The target is a bacterial cytochrome c (mono- and diheme variants).

Target sequence: MSRRCLIVLAGVLATSASTAQVPSPLDPATVEAGRAIYGENCVACHGERGQGAENWRQPDENGNLPPPPHDASGHAWRHPDAVLYHMVLDGWRDPFNKMEDLTMPPFEGVLEPREIRAVLIYVKTLWTPEQRAAQAEESRDRPFPDEAHTPVGHGRP

Starting binder sequence: QQLALAESLDELREMMEEMLENMSSERELEMMIHYLRDYEDEYNEDSPFDTPRERRRRRRRRENLSPEERAKLRAMRQFREQLERKLRERRRQ

All structures and effects on binding described here are computed predictions, not measurements.

## Mutant 1

Could changing E to I at binder position 42 boost affinity?

Result: No, binding likely stays level. In helix 3, E42 forms a salt bridge with target R57 and a hydrogen bond to target H75. Isoleucine only packs against R57, so these polar bonds seem dispensable.

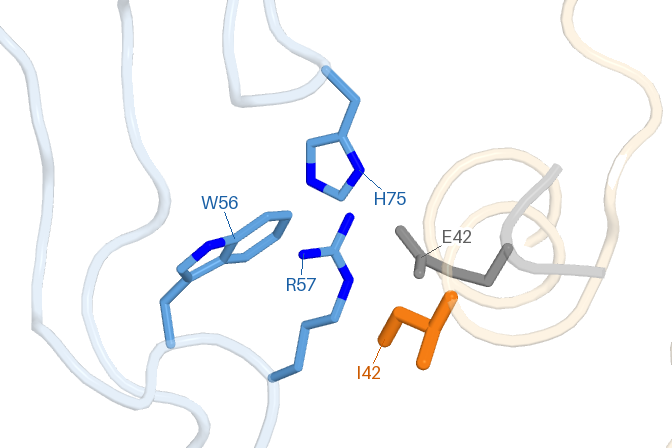
E to I at position 42 near target R57 and H75, with the old side chain gray, the new one orange and target residues blue. Only one of the repeated predictions is pictured each time, with dashes for its possible hydrogen bonds; the discussion ignores those that don't recur across predictions.

## Mutant 2

How do M to L at position 15, R to K at 61 and M to R at 76 affect binding?

Result: Predicted binding matches the parent sequence's. In helix 2, leucine packs against target F96 as methionine does. Position 61 stops crowding target R57 with positive charge. Position 76 loses F96, but binder F79 reaches it, perhaps compensating.

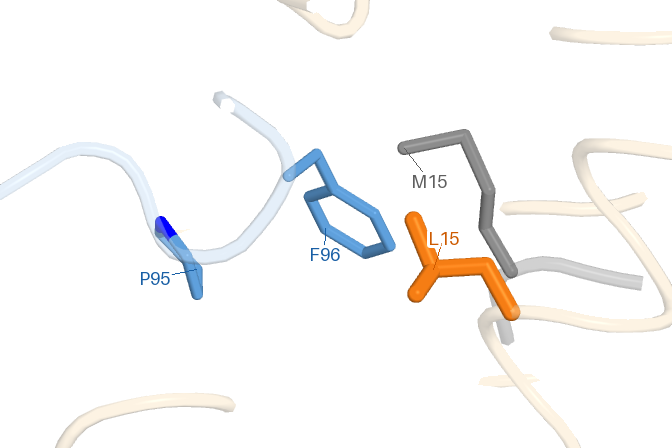
M to L at position 15, beside target P95 and F96.

## Mutant 3

With M to K at position 31, is binding predicted to drop?

Result: No, it is predicted to rise. This helix 3 methionine lies against target H86, M87 and W92. Lysine's long carbon chain keeps that packing while its charged tip adds a salt bridge to target D90, which probably explains the gain. This mutant becomes the parent sequence.

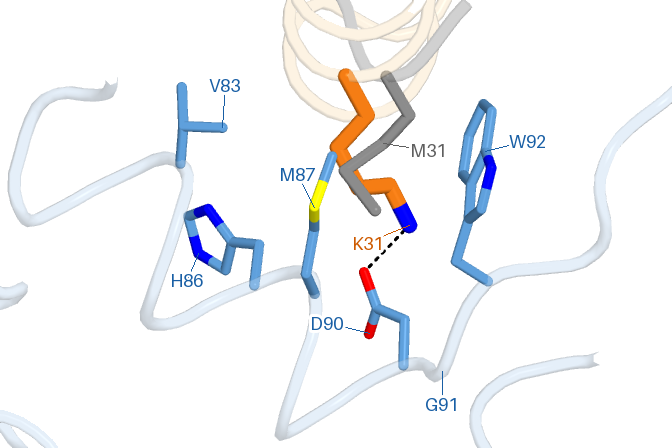
M to K at position 31, among target H86, M87, D90 and W92.

## Mutant 4

Does K to H at position 31 make binding less or more tight?

Result: Less tight, by prediction. Histidine touches the same three target residues, but the D90 bridge disappears and the binder shifts. Shorter and mostly neutral, it seems a poor substitute for lysine.

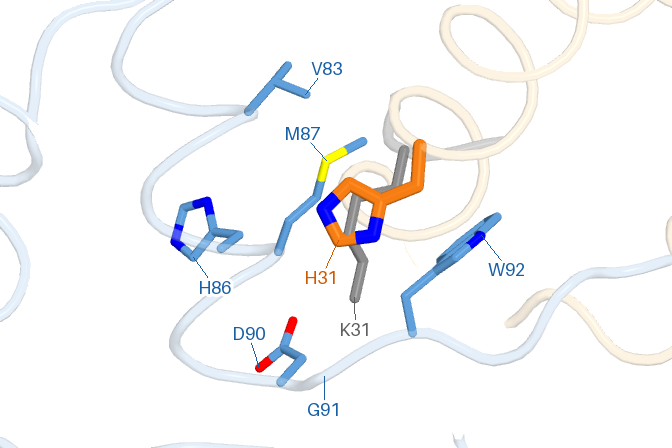
K to H at position 31, near target H86, D90 and W92.

## Mutant 5

Which way do L to M at position 5, E to Y at 30 and K to D at 31 shift affinity?

Result: Downward; affinity likely drops sharply. In the parent sequence, L5 touches target F96, while E30 and K31 pair with target R142 and D90. The mutant has no reliable placement. Removing both bridges and putting an acid near D90 is a plausible cause.

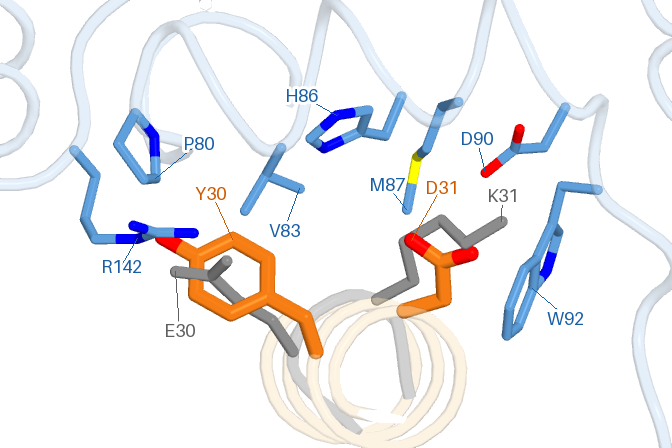
K to D at position 31 and E to Y at 30, overlaid on the earlier pose near target D90 and R142.

## Mutant 6

Does the binder bind better with Q to M at position 1, L to N at 3 and H to Y at 34?

Result: Yes, it is predicted to. M1 only grazes the target. In helix 1, where leucine has no steady contact, N3 hydrogen-bonds to target D94 and the G63 backbone and packs against P59, F96 and N97.

In helix 3, Y34 keeps histidine's packing on target H79, P80 and V83. It also reaches R142 and trades a hydrogen bond to H79 for one to E138, which binder R37 now pairs with too. Either site could supply the gain. All three changes enter the parent sequence.

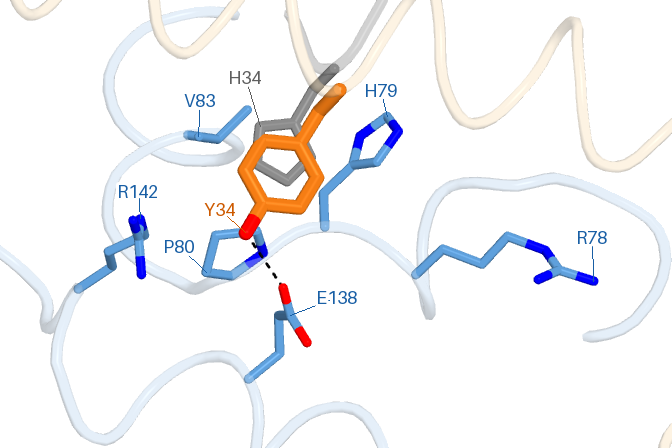
H to Y at position 34, beside target H79, P80, V83, E138 and R142.

## Mutant 7

Could Y to I at position 35, R to D at 37 and R to E at 61 boost affinity?

Result: No, they likely reduce it. Y35, in helix 3, lies against target W92, P95 and F96 and hydrogen-bonds to D94. Isoleucine keeps only W92 and adds M87. Position 37 switches its bridge from target E138 to R78, and E61 has no steady contact. Losing the tyrosine may matter, as may binder N3's lost hydrogen bonds.

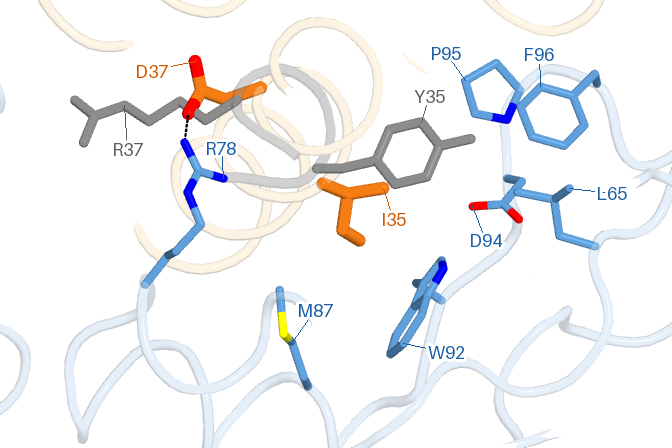
Y to I at position 35 and R to D at 37, near target R78, W92, D94 and F96.

## Mutant 8

How do E to H at position 11, M to R at 32 and D to N at 41 affect binding?

Result: The mutant is predicted to bind far more weakly. Positions 11 and 41 lose salt bridges to target K98 and R78. Position 32 leaves target P95 and F96 for W92, perhaps because charge suits that nonpolar patch poorly. Binder N3's hydrogen bonds also go.

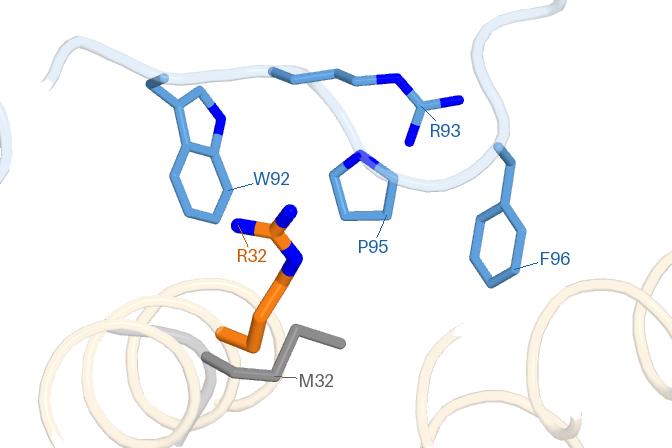
M to R at position 32, near target W92, P95 and F96.

## Mutant 9

Assume E to D at position 7 is introduced. Is binding predicted to drop?

Result: Yes, it is predicted to drop. From its loop, E7 forms a salt bridge with target K98. Aspartate, one carbon shorter, hardly reaches it, and nearby binder N3 loses its hydrogen bonds. Length seems to matter as well as charge.

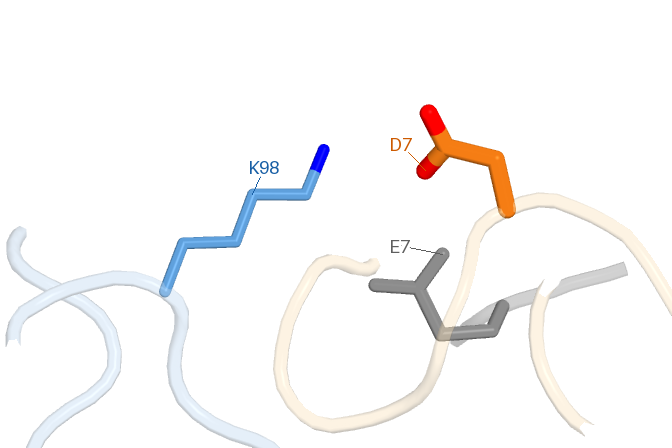
E to D at position 7, beside target K98.

## Mutant 10

Do M to R at position 19, R to L at 27 and R to M at 91 make binding less or more tight?

Result: Less tight, by prediction. In helix 2, R19 hydrogen-bonds to target P95's backbone but loses methionine's F96 contact and approaches positive target R93. L27 cannot keep the bridge to target D90, and binder N3's hydrogen bonds vanish. These costs apparently outweigh removing a positive charge near target R142 at position 91.

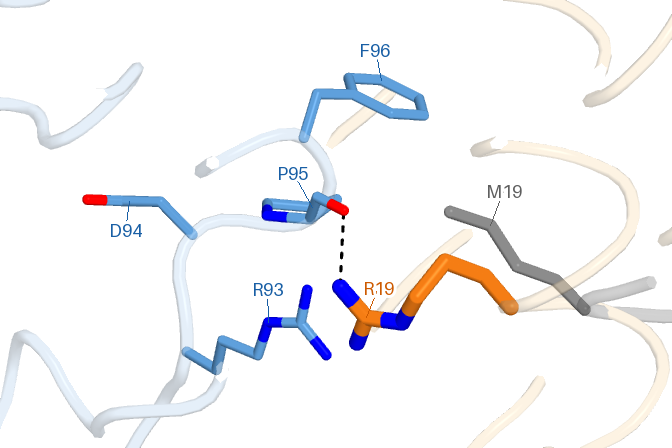
M to R at position 19, near target R93, P95 and F96.

## Mutant 11

Which way do E to D at position 7, K to N at 31 and Y to K at 35 shift affinity?

Result: Downward; affinity likely drops steeply. Position 7 again loses its bridge to target K98, position 31 loses target H86 and D90, and position 35 loses target D94, P95 and F96. The fall exceeds mutant 9's, suggesting the helix 3 changes add harm.

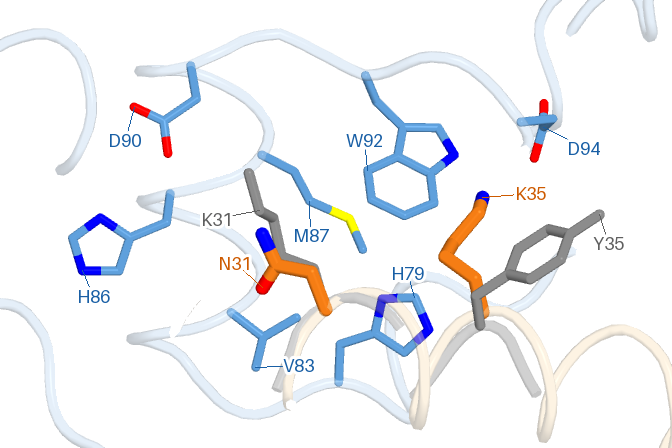
K to N at position 31 and Y to K at 35, near target D90, W92 and D94.

## Mutant 12

Does the binder bind better with Y to T at position 34, D to N at 38 and R to Q at 58?

Result: No, predicted binding is far worse. In the parent sequence, D38 touches target H75 and hydrogen-bonds to H79, while R58 sits near like-charged target R78. The mutant's placement is too uncertain to read contacts from, though threonine probably cannot span tyrosine's broad footprint.

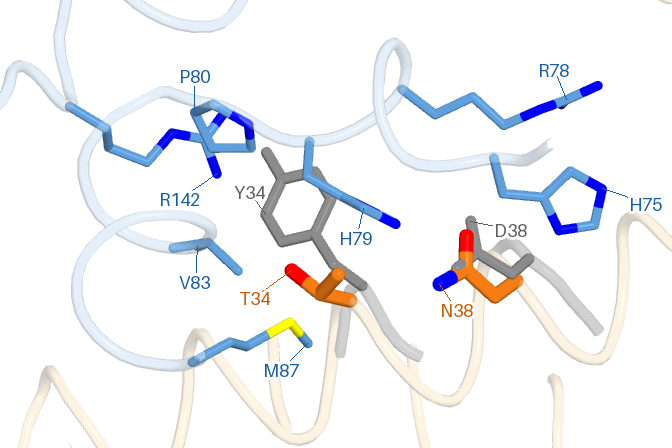
Y to T at position 34 and D to N at 38, with target H75, H79 and V83.

## Mutant 13

Could E to D at position 42 boost affinity?

Result: No, binding likely stays level. Aspartate packs less but keeps the bonds to target R57 and H75. Since isoleucine is also tolerated, this position appears permissive.

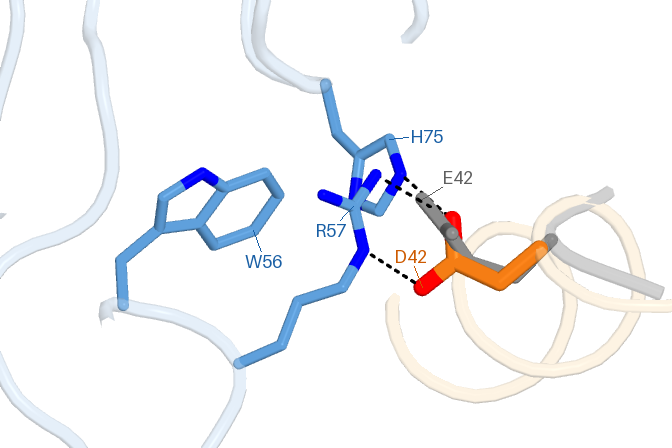
E to D at position 42, near target R57 and H75.

## Mutant 14

How does P to F at position 48 affect binding?

Result: Predicted binding is about the same. Neither residue makes steady target contact from this loop, so the added ring seems to have nothing to grip.

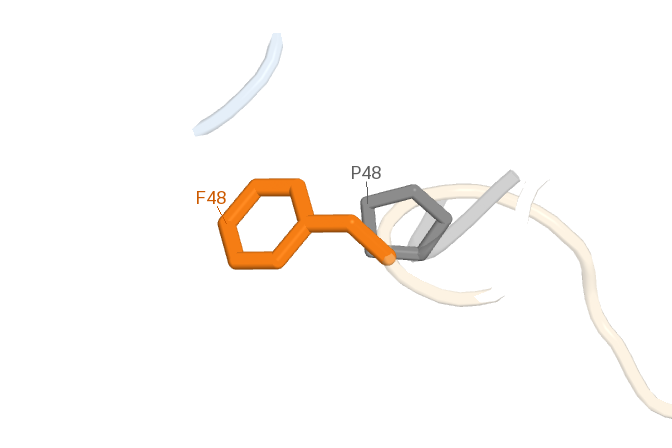
P to F at position 48, with no target residue close enough to draw.

## Mutant 15

With Q to D at position 2, M to E at 76 and R to K at 91, is binding predicted to drop?

Result: Yes, it is predicted to drop. Position 2 loses target P59, position 76 in helix 5 loses target F96, and K91 remains near positive target R142. Mutant 2 tolerates losing M76, so the trouble may lie in helix 1, where N3's hydrogen bonds disappear.

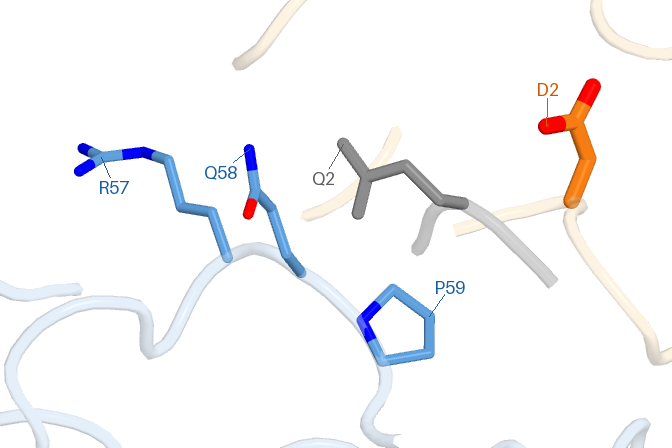
Q to D at position 2, near target P59.

## Mutant 16

Does F to L at position 49 make binding less or more tight?

Result: About equally tight, by prediction. This loop phenylalanine touches target W77, E130 and Q131; leucine keeps only W77. The lost contacts may be minor, or offset by binder D50's new bridge to target R78.

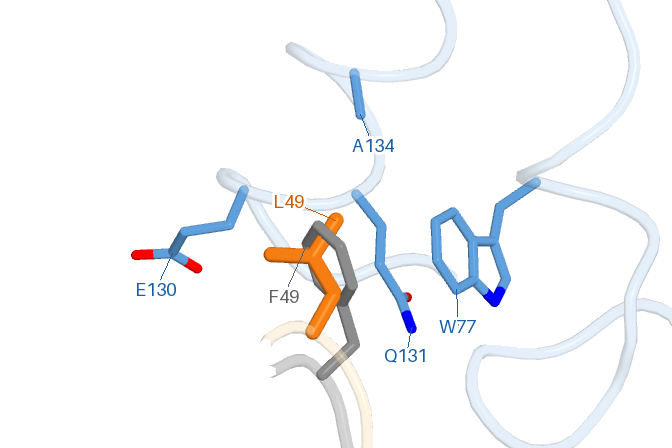
F to L at position 49, near target W77, E130 and Q131.

## Mutant 17

Which way do A to W at position 4, M to W at 19 and E to W at 30 shift affinity?

Result: Downward; affinity likely drops. Position 4 trades target F96 for P59 and G63, perhaps displacing binder N3, whose hydrogen bonds break. W19 loses target F96 and only brushes P95. W30 touches target R142 but cannot form a salt bridge.

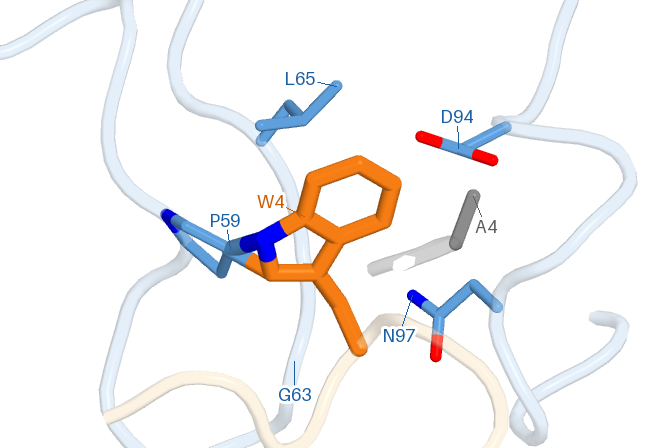
A to W at position 4, with the old binder overlaid on the new pose near target P59 and G63.

## Mutant 18

Does the binder bind better with M to F at position 32, Y to V at 34 and E to Q at 54?

Result: No, predicted binding is far worse. F32 keeps target P95 and F96, and Q54 makes only faint contact. V34 touches target H79 and M87 but loses P80, V83, E138 and R142, making it the likeliest culprit. Binder N3's hydrogen bonds go too.

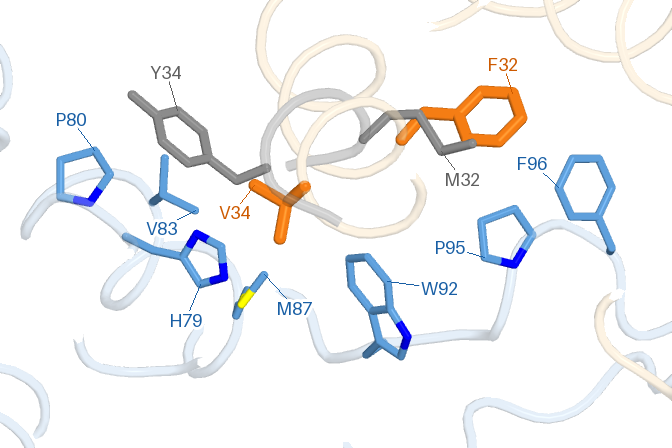
Y to V at position 34 and M to F at 32, near target H79, V83, P95 and F96.

## The best design

Mutant 6 is the best overall, with far better predicted binding than the start and a confidently modelled interface. It carries Q to M at position 1, L to N at 3, M to K at 31 and H to Y at 34.

Final binder sequence: MQNALAESLDELREMMEEMLENMSSERELEKMIYYLRDYEDEYNEDSPFDTPRERRRRRRRRENLSPEERAKLRAMRQFREQLERKLRERRRQ

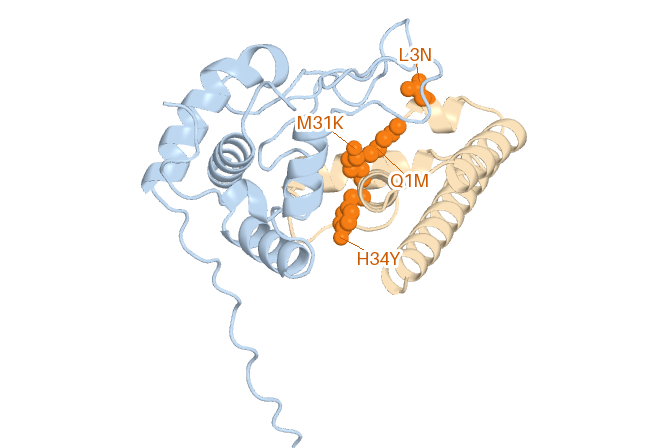
The final complex, with the target pale blue, the binder pale orange and changed side chains as orange spheres.

## What the target wants

The predictions favor an interface built on binder helix 3. Position 31 prefers lysine, which packs on target W92 while reaching D90. Tyrosines appear to suit positions 34 and 35, combining broad packing with hydrogen bonds to target E138 and D94, although neither is tested alone.

Around target P95 and F96, the favored design keeps nonpolar residues at binder positions 12, 15, 16, 19, 32 and 36. Position 7 prefers glutamate's reach to target K98. Asparagine at 3 appears useful, since its hydrogen bonds vanish in many mutants predicted to bind more weakly. Positions 42, 48 and 49 tolerate the changes tried.

The predictions argue against shortening positions 7 and 31 and, less certainly, against replacing either tyrosine, putting charge or tryptophan beside target F96, or giving up salt bridges to target R78, D90 and R142.